# Shaping a nanobody against a YlbF family regulator

The target is a YlbF family regulator from Gemmatimonadota, and the binder is a 122-residue nanobody. All structures and binding effects here are computed estimates that have not been tested experimentally.

Target sequence: MEMSDRDRIFERASEVGRLISQTAEYSYLRSAMRDIDGDEEARTRLDSIRELQEKLIGFLEREEEPPEDLRSELGRLSEEMQTSMRYQSLISAQANFDKLMERVHQSIAEGVKTGEQSRIILPT

Starting nanobody: QVQLQESGGGLVQPGGSLRLSCSASGSISSMHFVGWYRQALGKQRELVANISSDDRTFYIDSVKGRFTISRDNAKNMVYLQMNSLKPEDTAVYFCNAIKRGYSDPGLAYFYWGQGTQVTVSS

Modelled complex:
């Protein structure tokens, strides 16, 4: 076997990706996204929510007061989130998938830390 | 899912003080922002105060020096201390938390409480 350490890392990462694609979390996320994509009104609403959220977050990050037009849309966004079953289903599915992905990344970080500790060579 | 529940609203005279509390059913330490918004009768909901994950605070001009936002990550609580209250502070106050998506940062999770009424009148 002549595979480099870098090549082995990428091969293992691909295997992890294939396993992730087989999870219930991924399946539910895909299903929720297909439901949105198959409904033009739901898709347009999701795009609007994303744009509004990014604008608001941008102002919060810069420690600036959001403009009046953005503030007026906060009430509309709140109502849309409360009354949209498709949006609530998407958010729930994405939250579960995000927990899985965060745990995967945490496991990688723990593996790096453990590998660093295991490479400590004691003088003899 | 995170559920938010406000408390501490009520009727107070001008110049008085109130402390709002927000209890979260999940970790607020993982939130990118937590904050307070308010909505007066017949008006749009507006930001009042915000605190970022690194504890940077922001206040709208009309409340600066009078209101203080804080949080207790261990108790999953967010607070708004409101001093020198004025009639124009009369509104329903909502707790809010925002977390960016891990896999898709363009789709954030917004969590809202049901609101608590604050009324400032003589």
């Amino acid at each position: 076997m002549e595979m480099s350490d870098r090549d082995r890392i990428f091969e293992r990462a691909s295997e992890v990706g294939r396993l992730i694609s087989q999870t219930a979390e991924y399946s539910y996320l895909r299903s929720a996204m297909r439901d949105i994509d198959g409904d033009e009104e739901a898709r347009t609403r999701l795009d609007s929510i994303r744009e509004l959220q990014e604008k608001l977050i941008g102002f919060l990050e810069r420690e600036e007061e959001p403009p009046e037009d953005l503030r007026s849309e906060l009430g509309r966004l709140s109502e849309e989130m409360q009354t949209s079953m498709r949006y609530q289903s998407l958010i729930s599915a994405q939250a579960n998938f995000d927990k899985l992905m965060e745990r995967v990344h945490q496991s990688i970080a723990e593996g790096v830390k453990t590998g660093e500790q295991s490479r400590i060579i004691l003088p003899t | 899912q995170v559920q938010l529940q406000e408390s501490g609203g009520g009727l107070v005279q001008p110049g008085g003080s109130l402390r709002l509390s927000c209890s979260a059913s999940g970790s607020i330490s993982s939130m990118h922002f937590v904050g307070w918004y308010r909505q007066a009768l017949g008006k749009q909901r507006e930001l009042v105060a915000n605190i970022s994950s690194d504890d940077r605070t922001f206040y709208i001009d009309s409340v600066k020096g009078r209101f203080t936002i804080s949080r207790d990550n261990a108790k999953n609580m967010v607070y708004l201390q409101m001093n020198s209250l004025k009639p124009e502070d009369t509104a329903v106050y909502f707790c809010n938390a925002i977390k960016r998506g891990y896999s898709d940062p363009g789709l954030a999770y917004f969590y809202w409480g049901q609101g608590t009424q604050v009324t400032v009148s003589s």

Residues are numbered sequentially along each chain, without an antibody numbering scheme.

The nanobody lays its CDR3 loop across the target's helices. Its Tyr102, Ser103 and Tyr109 gather around target Asp98, while Lys99, Arg100 and Asp104 form salt bridges. From CDR2, Arg56 and Phe58 meet an acidic target loop, Glu63 to Glu65. Each candidate modifies the working design, meaning the best one so far.

## 1. I98M

The I98M substitution in CDR3 is predicted to bind worse than the start. Both side chains rest against target Ile57, so the contacts do not explain the difference, though flexible methionine may cost more to hold in place. Ile98 stays.

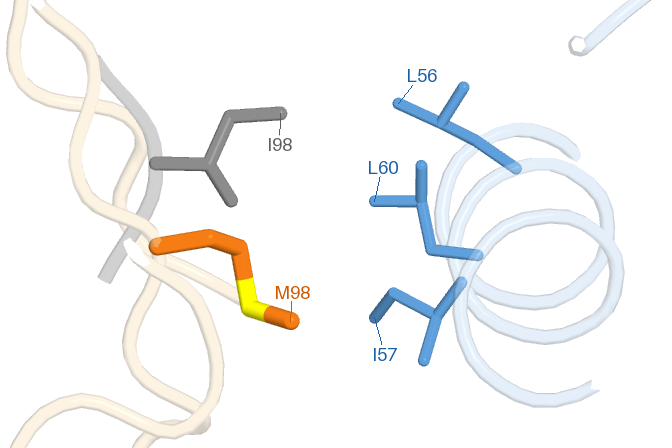
I98M beside target Leu56, Ile57 and Leu60, with the old side chain gray, the new one orange and target residues blue. Each close-up shows one of several predicted models, with close polar atoms joined by dashes; some don't hold up in repeat predictions, and the text doesn't count them.

## 2. L107P and Y109W

Together, L107P and Y109W are computed to be unfavorable. Proline gains a backbone hydrogen bond to target Gln94 but gives up leucine's contacts with Leu90 and Ile91. Tryptophan still bonds to target Asp98, yet loses tyrosine's hydrogen bonds to the backbone of Gln94 and Ala95. Either substitution could be responsible, and neither is kept.

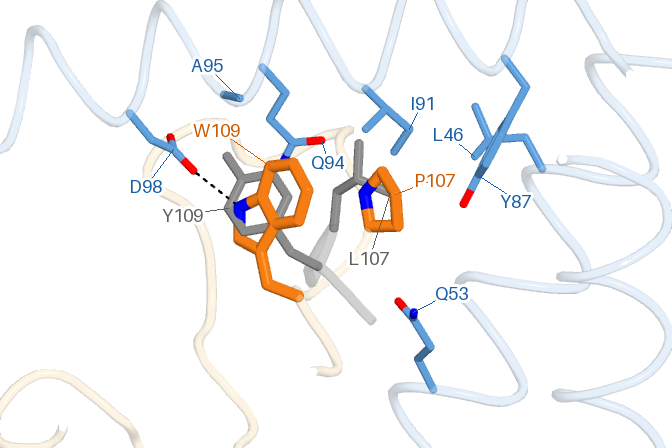
L107P and Y109W with target Leu46, Ile91, Gln94, Ala95 and Asp98.

## 3. G101S

With G101S, predicted binding is stronger. Glycine only grazes target Asp98, whereas serine forms a hydrogen bond with it, and binder Ser103 gains another to target Gln94. A small hydroxyl group seems well suited to this crowded spot beside a carboxylate. Ser101 joins the working design.

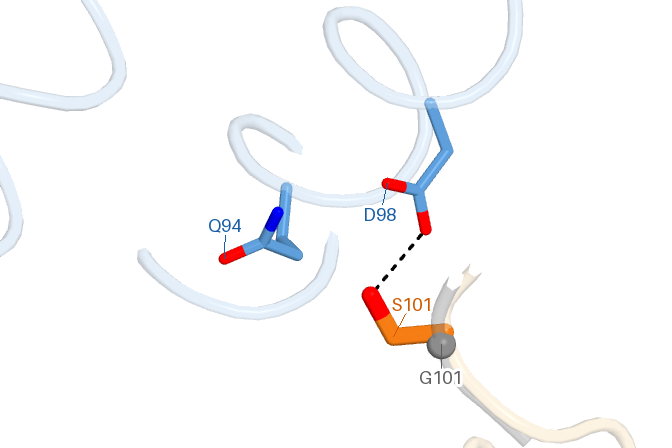
G101S near target Gln94 and Asp98.

## 4. S103A

The S103A candidate is predicted to bind far worse. Removing the hydroxyl removes side-chain hydrogen bonds to target Gln94 and Asp98, and binder Leu107 loses contact with target Ile91 and Gln94. Alanine does touch target Leu29 and Gln94, but in this version of the loop that appears to be poor compensation. The working design is unchanged.

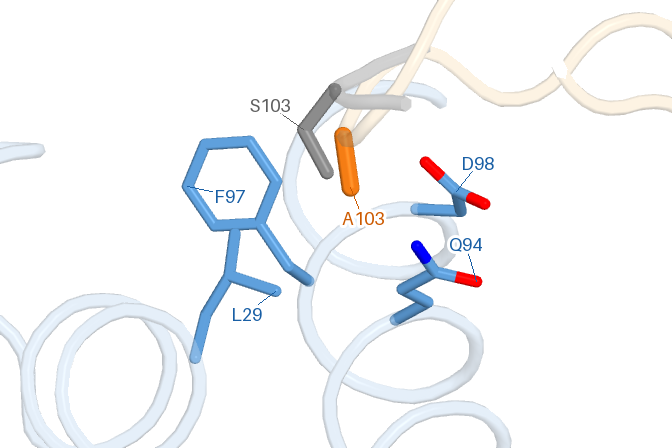
S103A with target Leu29, Gln94, Phe97 and Asp98, the old binder overlaid on the new pose.

## 5. Y102R

The predicted effect of Y102R is negative. Tyrosine lies along target Asp98, Met101 and Glu102. Arginine forms a salt bridge with Glu102 but leaves the other two, and binder Lys99 loses its own bridge to Glu102. The likely result is one salt bridge traded for another at the expense of packing, so Tyr102 remains.

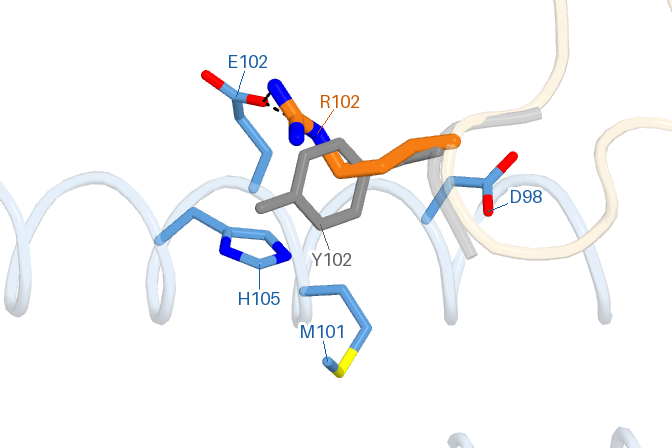
Y102R alongside target Asp98, Met101, Glu102 and His105.

## 6. F58L

In CDR2, F58L leaves predicted binding about the same. Leucine retains contact with target Glu63 and Glu64 but no longer reaches Glu65. The aromatic ring seems dispensable against this loop, but with nothing gained, the working design keeps Phe58.

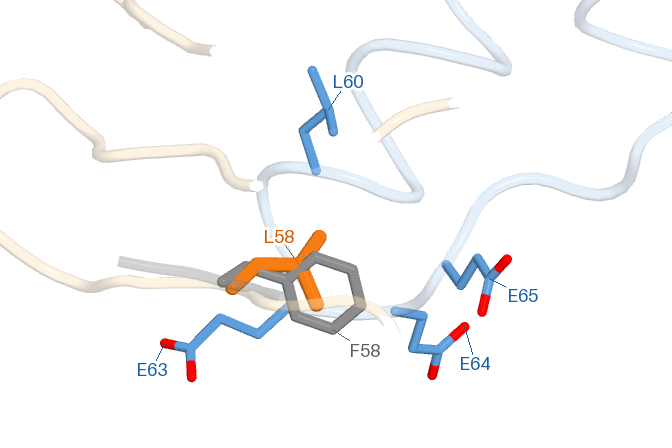
F58L next to target Leu60, Glu63, Glu64 and Glu65.

## 7. D104P

The D104P candidate is predicted to bind better. It surrenders a salt bridge with target Arg50, and the proline hardly meets the target. Neighboring binder Pro105 gains contacts with target Leu46 and Leu90, while binder Tyr102 lets go of target Asp98.

This mixed exchange does not clearly explain the gain. Proline restricts the backbone and may favor a loop shape that fits. Pro104 is carried forward.

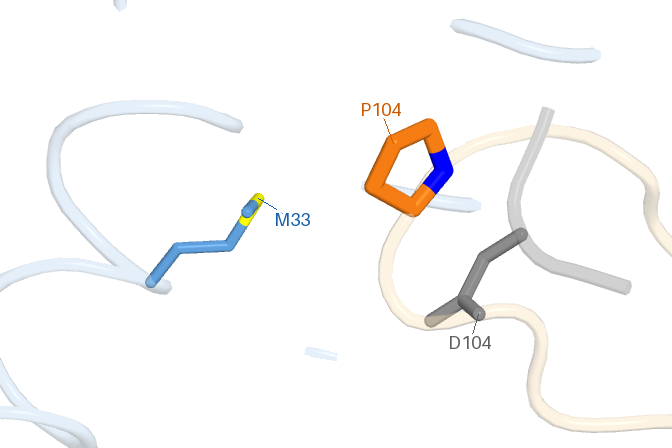
D104P and target Met33, with the old binder superimposed on the new pose.

## 8. S103A and P105R

Combining S103A with P105R is computed to be favorable. Alanine loses serine's hydrogen bond to target Asp98 but nestles among Leu29, Gln94 and Phe97. Arginine leaves proline's hydrophobic partners to lie along target Met33 and form a salt bridge with Asp37, although it sits close to the like charge of target Arg50.

S103A alone is strongly unfavorable in candidate 4, so context matters. Here Ser103 has already lost its bond to target Gln94 and may be cheaper to replace, or arginine may outweigh the cost. Their contributions cannot be separated, and both enter the working design.

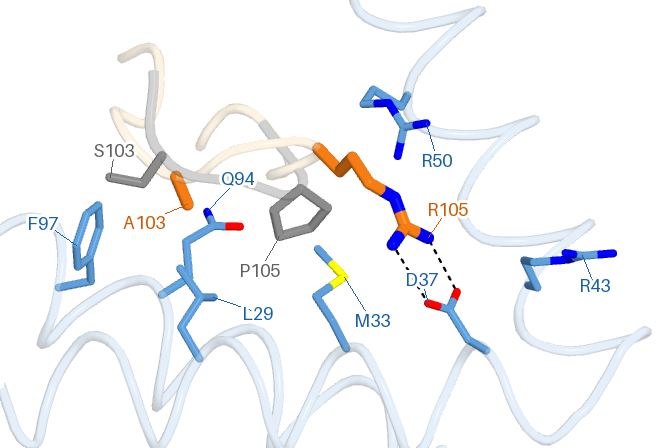
S103A and P105R among target Leu29, Met33, Asp37, Arg50, Gln94 and Phe97.

## 9. Y102W

Y102W is computed to be roughly neutral. Tryptophan reproduces tyrosine's contacts with target Asp98, Met101 and His105, including the backbone hydrogen bond to Asp98. The larger ring finds no new partner and is not adopted.

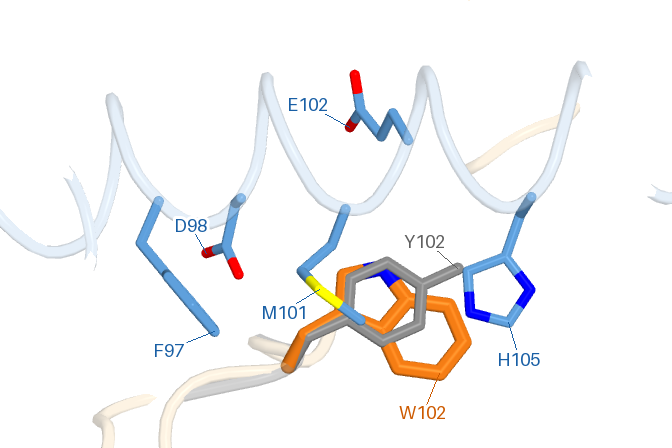
Y102W with target Asp98, Met101 and His105.

## 10. R105K

Predicted binding is essentially unchanged by R105K. Lysine keeps the packing and backbone hydrogen bond with target Arg50, but loses the Met33 contact and the Asp37 salt bridge. That bridge is therefore unlikely to be the sole reason for candidate 8's gain. Arg105 stays.

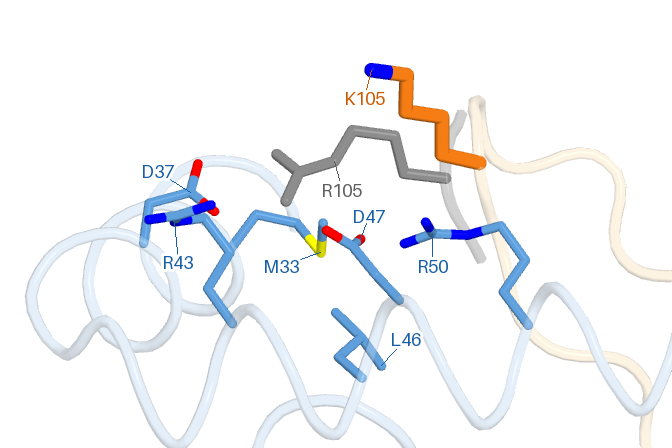
R105K near target Met33, Asp37 and Arg50.

## 11. Y102L and F110D

A candidate carrying Y102L and F110D is predicted to bind about as well as the working design. Leucine preserves contact with target Met101 and His105, and the backbone bond to Asp98. Aspartate exchanges phenylalanine's contacts with target Gln53, Leu56 and Leu74 for a salt bridge with Arg71, which binder Tyr37 now also engages. The substitutions could each be neutral or could cancel out. Neither is retained.

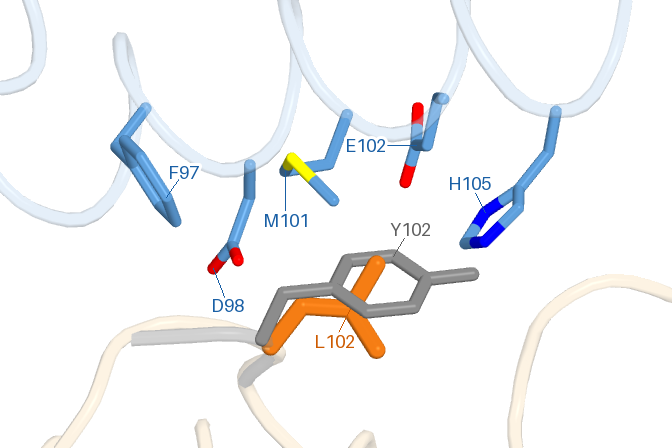
Y102L beside target Asp98, Met101 and His105.

## 12. S101D and Y102I

Predicted binding is weaker with S101D and Y102I. Aspartate loses serine's hydrogen bond to target Asp98 and brings a negative charge near that carboxylate. Isoleucine holds on to target Asp98 and Met101 but misses His105. Charge repulsion is plausible, though lost packing may contribute too. The pair is dropped.

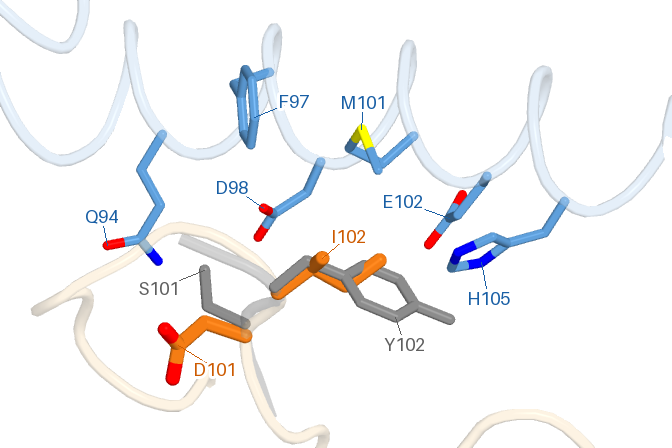
S101D and Y102I with target Gln94, Asp98, Met101 and His105.

## 13. A103P

A103P has a large negative predicted effect. Where alanine fits against target Leu29, Gln94 and Phe97, proline only brushes Phe97, and binder Ser101 loses its bond to target Asp98. The backbone restriction that seems helpful at position 104 probably distorts the loop here. Ala103 remains.

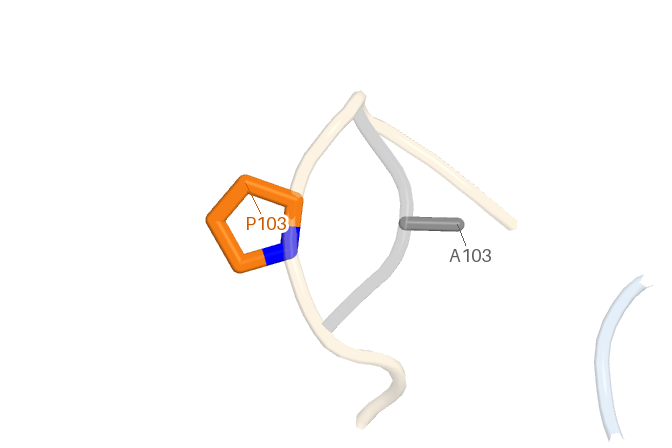
A103P with the old binder laid over the new pose and no target residue near enough to draw.

## 14. S101G and Y109L

Pairing S101G with Y109L is computed to be unfavorable. Both positions lose hydrogen bonds to target Asp98. Leucine reaches target Ile91 but cannot replace tyrosine's bonds to Gln94 and Ala95. Since S101G undoes an earlier gain, the loss cannot be assigned to leucine alone. The working design stands.

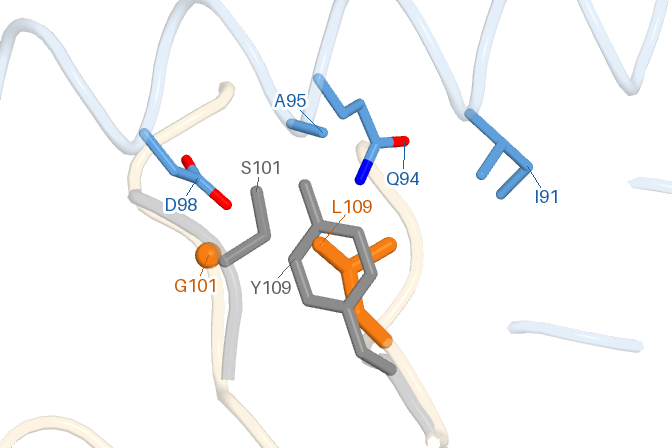
S101G and Y109L near target Ile91, Gln94, Ala95 and Asp98.

## 15. R105P and Y109L

With R105P and Y109L, predicted binding is far weaker. Proline returns to target Leu46 and Leu90, giving up Met33 and Asp37. Leucine makes only glancing contact with the target helix where tyrosine forms a hydrogen bond network. Both losses may matter, and neither substitution is kept.

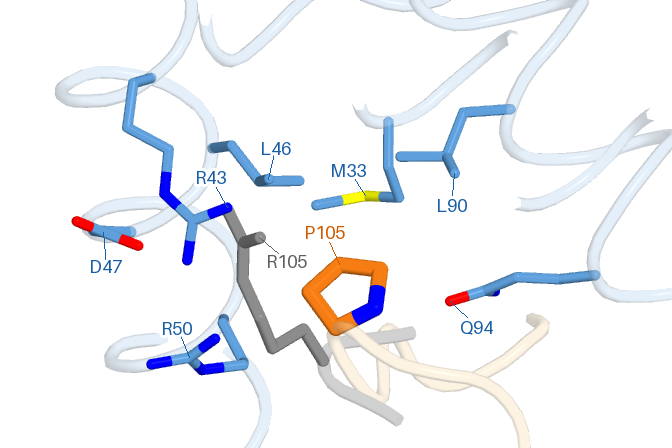
R105P among target Met33, Leu46, Arg50 and Leu90.

## The final design

Candidate 8 is the best overall, carrying G101S, S103A, D104P and P105R. It is predicted to bind far better than the start, with a confidently modeled interface.

Final nanobody: QVQLQESGGGLVQPGGSLRLSCSASGSISSMHFVGWYRQALGKQRELVANISSDDRTFYIDSVKGRFTISRDNAKNMVYLQMNSLKPEDTAVYFCNAIKRSYAPRGLAYFYWGQGTQVTVSS

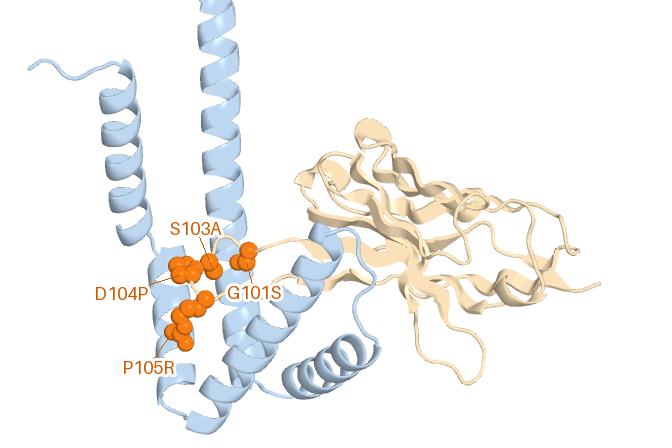
The final complex, with the target pale blue, the binder pale orange and side chains that differ from the start as orange spheres.

## What this target wants from a binder

The predictions favor a CDR3 that offers hydrogen bonds to target Gln94 and Asp98. Serine suits binder position 101, and tyrosine appears to suit 109, although it is only ever replaced alongside another substitution. Position 102 favors an aromatic or perhaps leucine side chain against target Met101, and position 98 prefers isoleucine to methionine.

At binder positions 103 to 105, the favored combination is a small alanine, a proline, and a long, positively charged arginine or lysine. Around this core, binder Leu107 covers hydrophobic target residues, while Arg56, Lys99 and Arg100, never varied here, pair with target glutamates. Position 58 accepts phenylalanine or leucine.

The models argue against proline at 103, arginine at 102, and alanine at 103 without the neighboring changes. Less certainly, because the evidence comes from paired substitutions, they also disfavor aspartate at 101, proline at 107 and the loss of Tyr109.